A tryptophan lay in a helix of the target, an SRPBCC domain-containing protein from Corynebacterium, within a site rich in acidic side chains and bordered by proline-containing loops. An 81-residue minibinder faced this site with two helices.

Target sequence: MGKLVGMTREKRGQISANVLSIPTIFDHPRDHVWKFVTTSETLVTFYGSFSGDPASGEVTLIMVEAPDNPGTAVINRCVAPELLDVTLSDGEGNPWSLILKLEALDDDHTRVEFIQDIAGFETMAADVGAGWEFYIDRWVAAMAGEDVEKIAWEDYAPLAQQYEPEVNGSPS

Starting binder sequence: SKEELREILEILKRKRKGYMQMSLVYAEEYYELKRKLKTASGEERERIEERMEELKEIINELRKYIAGVMHWMMKIYKLLR

Computed backbone of the complex, before any changes:
Amino acid sequence: MGKLVGMTREKRGQISANVLSIPTIFDHPRDHVWKFVTTSETLVTFYGSFSGDPASGEVTLIMVEAPDNPGTAVINRCVAPELLDVTLSDGEGNPWSLILKLEALDDDHTRVEFIQDIAGFETMAADVGAGWEFYIDRWVAAMAGEDVEKIAWEDYAPLAQQYEPEVNGSPS
Amino acid sequence: SKEELREILEILKRKRKGYMQMSLVYAEEYYELKRKLKTASGEERERIEERMEELKEIINELRKYIAGVMHWMMKIYKLLR
Repeated sequence: MGKLVGMTREKRGQISANVLSIPTIFDHPRDHVWKFVTTSETLVTFYGSFSGDPASGEVTLIMVEAPDNPGTAVINRCVAPELLDVTLSDGEGNPWSLILKLEALDDDHTRVEFIQDIAGFETMAADVGAGWEFYIDRWVAAMAGEDVEKIAWEDYAPLAQQYEPEVNGSPS
Repeated sequence: SKEELREILEILKRKRKGYMQMSLVYAEEYYELKRKLKTASGEERERIEERMEELKEIINELRKYIAGVMHWMMKIYKLLR
């Protein structure tokens, strides 16, 4: 907390019309960004691992923050290397539907749009936005070969204050 | 020992869940007041604004506690690997 005195991290995403959208530019080709998030061995470096056959439409997902509480990822739609539409569930069956869209900006840069419908989850939406920016920045760091463990939740939790005005309010 | 670490982890999990449940309750009141604020005026508006600021502070304190608990949970998971 002392490290943030007089300095505030600014959010990248926005909430508008009950949709959370977080854009991020990766300094990597689109197929590399895609493979990194869809391969268990690389995904585990920043988010979690999965097991099972993705072709079946469902895999077991084990989050790095809760390795003894496995959940699921239901693959609703996958159009490699540009669209992943999944429903994530924790071990208690609480679903989180989200979409990743990947756009190649050029041979070495990819725009990733994280999209989540937050209708019905308004009381949590601001913290959900902060949480996904945390994991997305860990994704960026992992791909850059940087130490993901240096990205601290404490620096991201306050982003909820920046998302709050957009919940049940005017578009930003 | 690993046994002691697992016991501490279970305590931290319960604390995190409790703080999250408290935060949800305060957030529900906060967003209900936010909706009422859209049509409030005069003294009622001022009372709502004052309560919303109080709730915001409470929720932000809970966020700090949750972040601290998550920090230690992640360290313990790493030690248990």

All structures and changes in binding came from computational prediction, with nothing measured in the laboratory. Each trial altered the reference, meaning the best design up to that point. Replaced residues always belong to the binder, and the partners they touch to the target.

The first trial changed Met74 to Leu in the second helix, where methionine rested against the target's Glu65. In silico, affinity was on par with the reference, which was retained. Leucine kept that contact, suggesting that either hydrophobic side chain could serve.

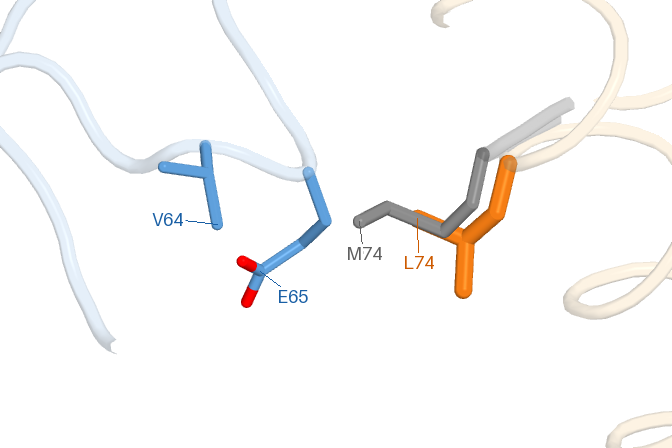
Met74 to Leu beside Val64 and Glu65, with the old side chain gray, the new one orange and target residues blue. These views use one predicted model apiece and draw its polar contacts as dashes; the description keeps to bonds found in a majority of the models.

Next, Asn60 to Gln was combined with Arg63 to Ala. Asn60 hydrogen-bonded to Gln161, while Arg63 formed a salt bridge with Asp127 and lay against Ala160. The modelled interface was far less stable, and the pair was discarded. The variant could not be placed reliably on the target. Losing the salt bridge was a plausible cause, although neither replacement was tested alone.

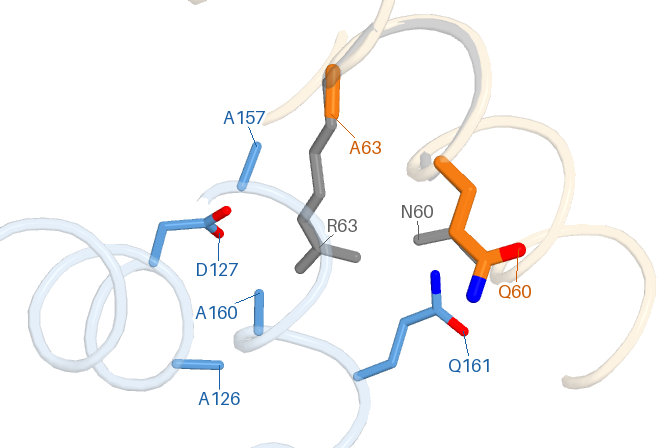
Asn60 to Gln and Arg63 to Ala, overlaid on the reference pose near the target's Asp127, Ala160 and Gln161.

The third trial joined Lys34 to Val, in the first helix, with Glu50 to Lys, in the second. Lys34 made a salt bridge with Glu164 and hydrogen bonds to the backbone of Glu164 and Val167; Glu50 had no lasting partner. Predicted binding showed a gain, and this variant became the reference. Val34 settled against Pro165, the binder's Tyr30 and Tyr31 exchanged Glu164 for Pro165, and its Glu49 reached Val167. Nonpolar contact with the proline may have suited this loop. Lys50 made no steady contact, but its charge could also have helped near an acidic target.

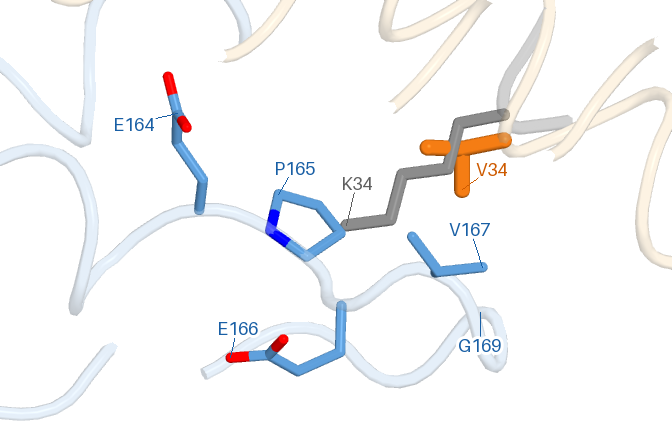
Lys34 to Val beside the target's Glu164, Pro165 and Val167.

Tyr77 to Phe altered a second-helix residue that lay along the target loop from Glu65 to Asp68 and hydrogen-bonded to Asp68. The prediction was much worse, so tyrosine stayed. Phenylalanine still touched Glu65, Ala66 and Pro67 but lost Asp68, implicating the hydroxyl as an anchor to that carboxylate.

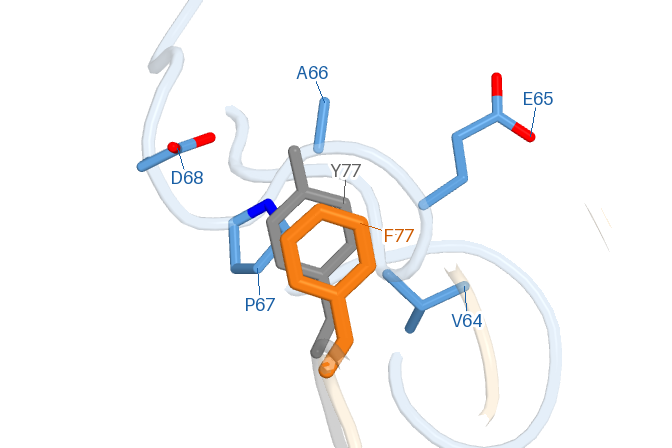
Tyr77 to Phe along the target loop from Val64 to Asp68.

Leu24, which touched Met124 from the first helix, was then changed to Pro. Computed binding was about equal to that of the reference, and leucine was kept. Proline had no steady partner, so the Met124 contact probably contributed little. Proline tends to disrupt helices, but no penalty was evident here.

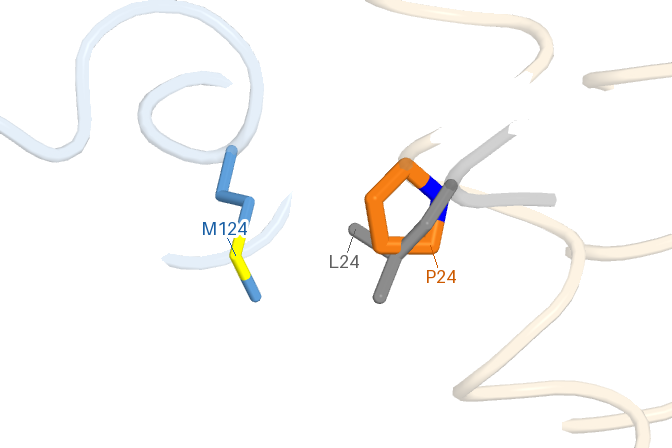
Leu24 to Pro near the target's Met124.

Tyr31 to Phe removed the hydroxyl from a first-helix ring that contacted Thr123 and Pro165. In silico, affinity declined sharply, and the replacement was rejected. Phenylalanine kept both partners and added Glu122, while the binder's distant Lys78 lost touch with Glu149. These contacts did not explain so large a loss.

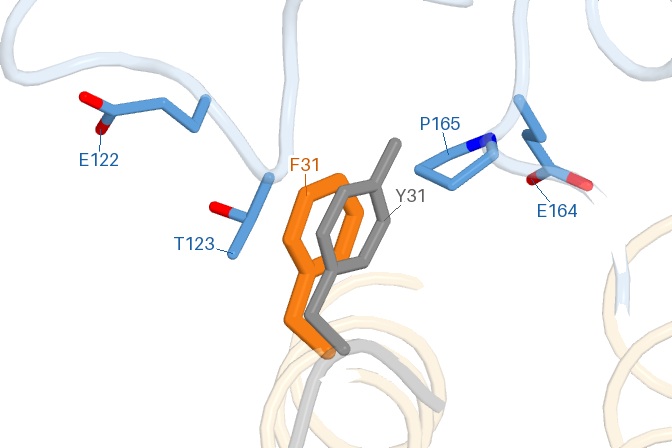
Tyr31 to Phe among the target's Glu122, Thr123 and Pro165.

The seventh trial paired Lys13 to Leu with Lys64 to Arg. Lys13, in the first helix, formed a salt bridge with Asp68, whereas Lys64, in the second, only grazed Ala157. The interface was predicted to be less stable, and both lysines remained. Leu13 touched Ala66, Arg64 found no steady partner, and the binder's Arg6 took over the salt bridge. Contacts with Glu65, Trp153 and Gln161 were lost elsewhere, which may have outweighed that compensation.

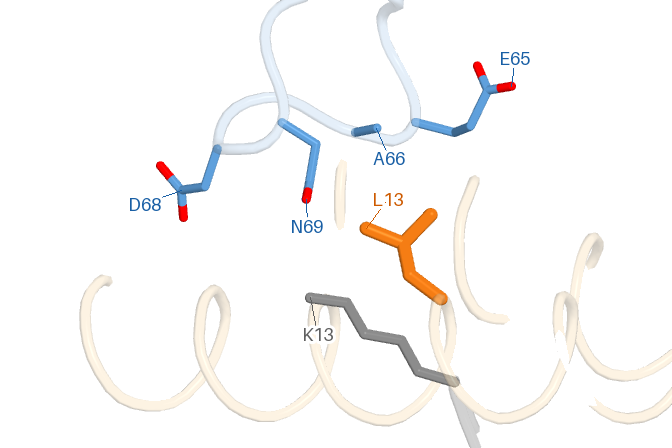
Lys13 to Leu near the target's Ala66 and Asp68.

Ala27 to Ile enlarged a first-helix side chain that scarcely reached Thr123. The calculation indicated a gain in binding, and the variant became the new reference. Isoleucine sat firmly against Thr123, probably filling a modest gap with a compact nonpolar group.

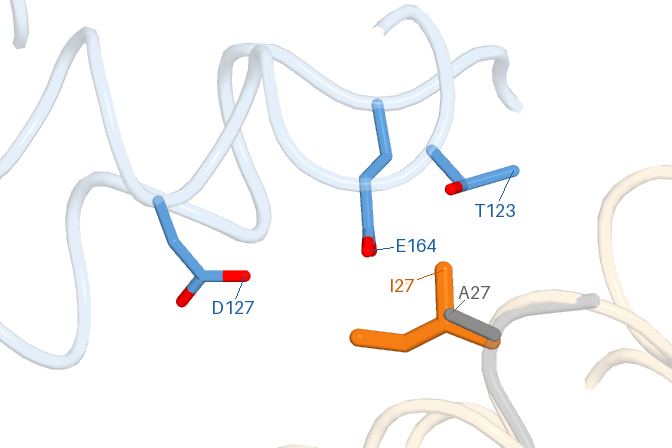
Ala27 to Ile near the target's Thr123, Asp127 and Glu164.

Asn60 to Leu and Lys64 to Met were then made together, one helical turn apart. Asn60 still hydrogen-bonded to Gln161, and Lys64 had no consistent contact. The prediction was better, and both replacements were carried forward. Leu60 met Pro158, while Met64 lay against Glu154 and Pro158. Burying the proline ring apparently repaid the lost hydrogen bond, although the credit could not be divided between the two.

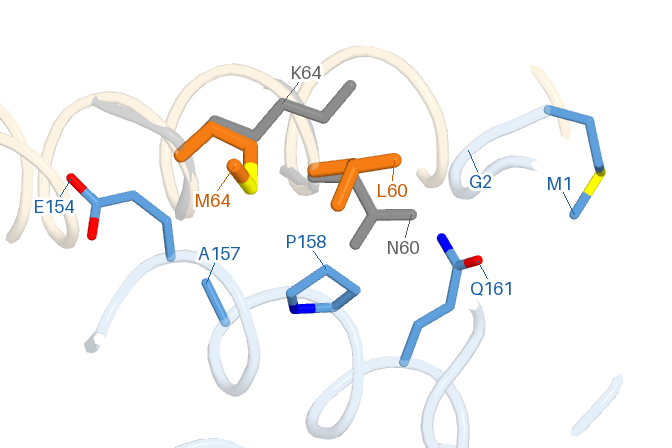
Asn60 to Leu and Lys64 to Met near the target's Glu154, Pro158 and Gln161.

The tenth trial combined Gly68 to Asn with His71 to Glu, both in the second helix. Gly68 only brushed Glu154, whereas His71 leaned on it and hydrogen-bonded to it. Modelled binding was worse than that of the reference, which stood. Asn68 had no steady partner, and Glu71 turned to Ala152 and Trp153, bonding to the tryptophan's backbone. The binder's Met70 also lost Glu65. Giving up the Glu154 bond and adding negative charge nearby may have been costly.

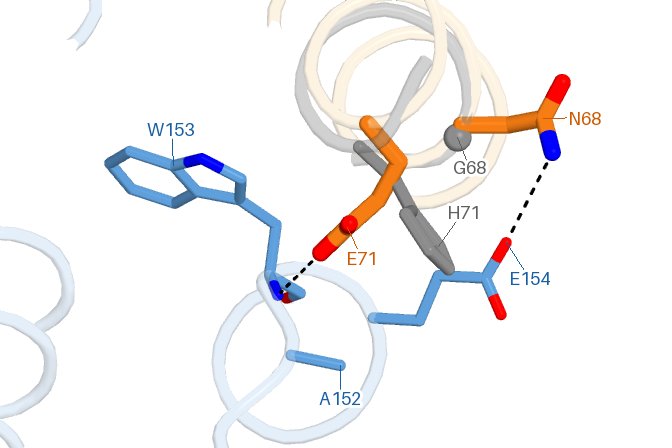
Gly68 to Asn and His71 to Glu beside the target's Ala152, Trp153 and Glu154.

Ala67 to Val affected a second-helix position lying against Trp153 and Glu154. Computed affinity declined, and alanine was retained. Valine kept both partners and the binder's Leu24 gained Thr123, but its Tyr31, Lys56 and Met64 lost Thr123, Gln161 and Pro158, respectively. The branched side chain probably displaced the binder from a close fit.

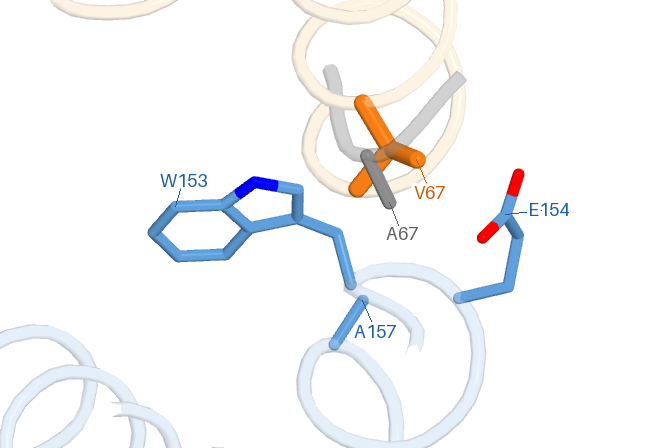
Ala67 to Val beside the target's Trp153, Glu154 and Ala157.

Glu28 to Phe, in the first helix, was tested with Arg63 to Met. Glu28 had only marginal contact with Thr123, while Arg63 by now bridged both Asp127 and Glu164 and still touched Ala160. The predicted interface was much less stable, and neither was adopted. No dependable binding arrangement emerged. Methionine is long but uncharged and could not have paired with the carboxylates, though the bulky phenylalanine may have shared the blame.

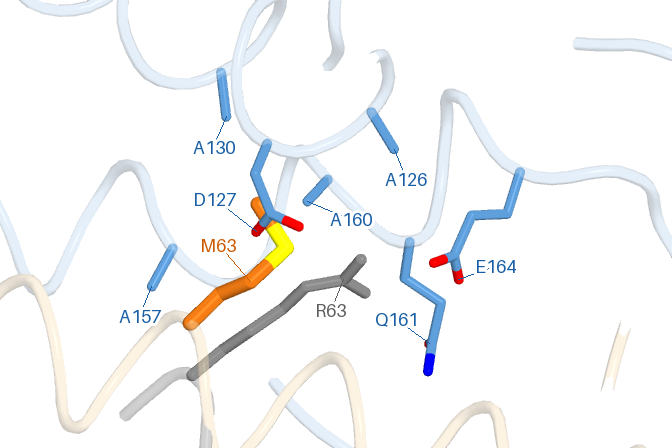
Arg63 to Met, overlaid on the reference pose near the target's Asp127, Ala160 and Glu164.

Lys13 to Glu and Tyr77 to Ile changed both residues that bonded to Asp68, the tyrosine also lining Glu65 through Pro67. The computed result was a loss in binding, leaving the reference unchanged. Glu13 had no steady contact, Ile77 reached only Glu65 and Pro67, and the binder's Met70 and Met74 lost Glu65 and Trp153, respectively. Releasing Asp68 was a likely cause, but the contacts did not reveal why the loss was milder than with Phe77.

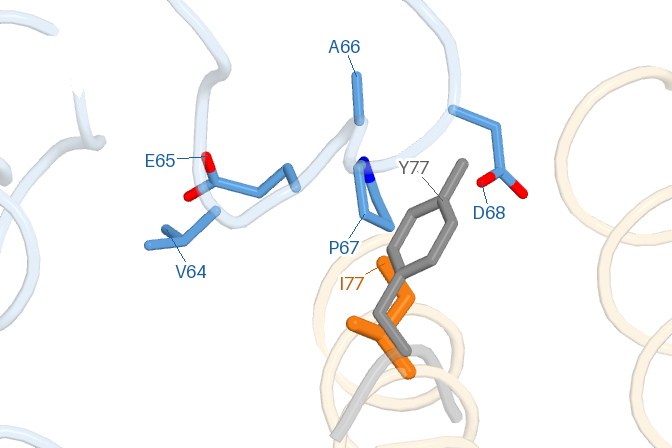
Tyr77 to Ile near the target's Glu65, Pro67 and Asp68.

Met70 to Val accompanied His71 to Lys. Met70 spanned Glu65 and Trp153, and His71 held its hydrogen bond to Glu154. The prediction was far worse, and the pair was set aside. Lys71 formed a salt bridge with Glu154, but Val70 reached neither former partner. Valine was probably too short, although the loss of histidine may also have mattered.

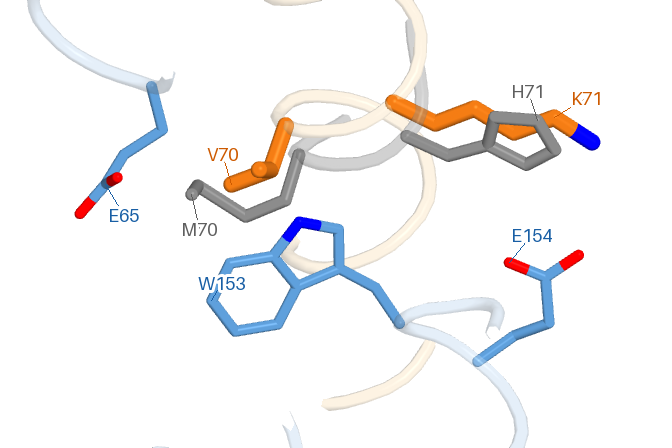
Met70 to Val and His71 to Lys near the target's Glu65, Trp153 and Glu154.

Another trial changed Arg63 to Leu and Met64 to Leu. The arginine held Asp127 and Glu164, and the methionine covered Glu154 and Pro158. Predicted binding fell far below that of the reference, which was kept. The model found no trustworthy placement. A nonpolar group facing the carboxylates was again the likely problem, with the contribution of Leu64 unresolved.

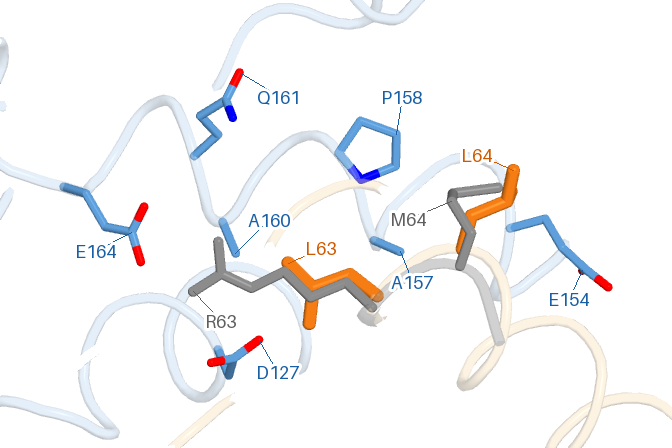
Arg63 to Leu and Met64 to Leu, overlaid on the reference pose near the target's Asp127, Pro158 and Glu164.

Arg63 to His was combined with His71 to Gly, altering the residues that held Asp127 and Glu164, and Glu154, respectively. In silico, affinity dropped steeply, and both were rejected. His63 hydrogen-bonded to Asp127 but made no salt bridge, Gly71 only skimmed Trp153, and the binder's Glu53 lost Val167. Histidine, shorter and mostly neutral, seemed a poor substitute for arginine, while glycine gave up Glu154 and may have loosened the helix.

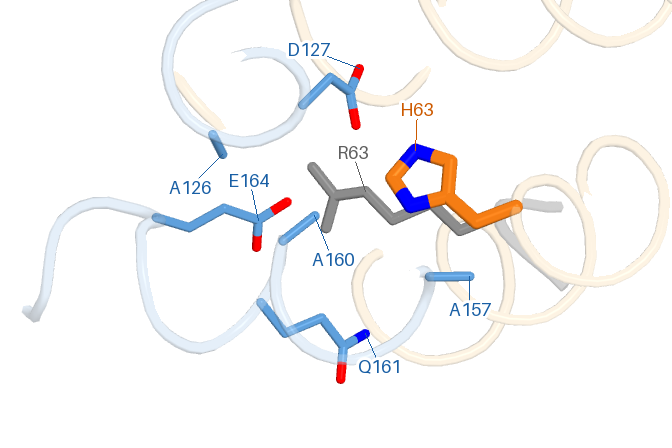
Arg63 to His near the target's Asp127, Ala160 and Glu164.

Ile27 to Tyr revisited the side chain resting against Thr123. The modelled interface was less stable, so isoleucine remained. Tyrosine left Thr123 to touch Met124 and hydrogen-bond to Asp127. The binder's Arg63 gained Ala157, but its Glu53 and Lys56 lost Val167 and Gln161. The ring was perhaps too large for the space that isoleucine filled.

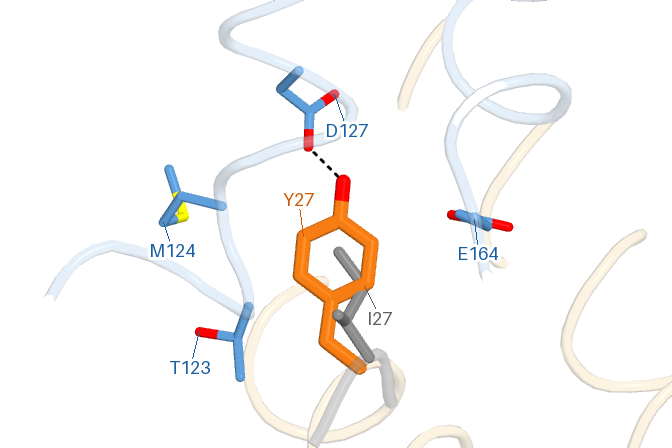
Ile27 to Tyr near the target's Thr123, Met124 and Asp127.

The best design was therefore that of the ninth trial, carrying Ala27 to Ile, Lys34 to Val, Glu50 to Lys, Asn60 to Leu and Lys64 to Met. It was predicted to bind far better than the starting design, through a confidently modelled interface.

Final binder sequence: SKEELREILEILKRKRKGYMQMSLVYIEEYYELVRKLKTASGEERERIEKRMEELKEIILELRMYIAGVMHWMMKIYKLLR

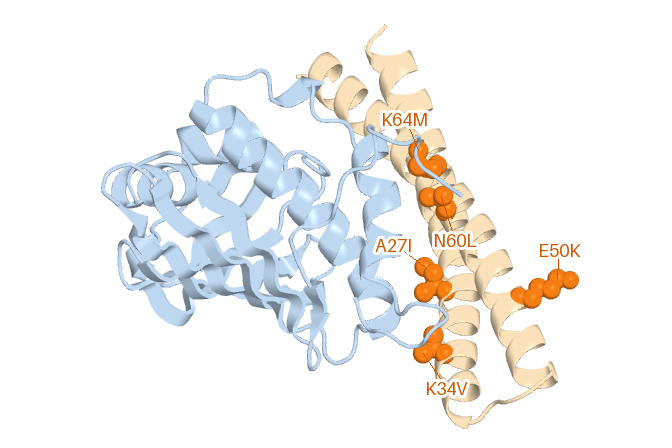
The final complex, with the target pale blue, the binder pale orange and side chains that differ from the start as orange spheres.

Overall, the predictions favored polar anchors on the target's carboxylates and fitted nonpolar groups around its prolines. On the binder, the apparent anchors were Arg63 for Asp127 and Glu164, Tyr77 and Lys13 for Asp68, and His71 for Glu154, although only Tyr77 was tested alone. Nonpolar contact was favored from Ile27 against Thr123, Val34 against Pro165, and the Leu60 and Met64 pair against Pro158. The target's Trp153 appeared best served by a small residue at binder position 67 and a long one at 70, while positions 24 and 74 tolerated the replacements tried. The predictions argued against removing the hydroxyl of Tyr31 or Tyr77, giving up the arginine at 63, adding acidic residues at 13 or 71, enlarging Ala67, or placing a tyrosine at 27.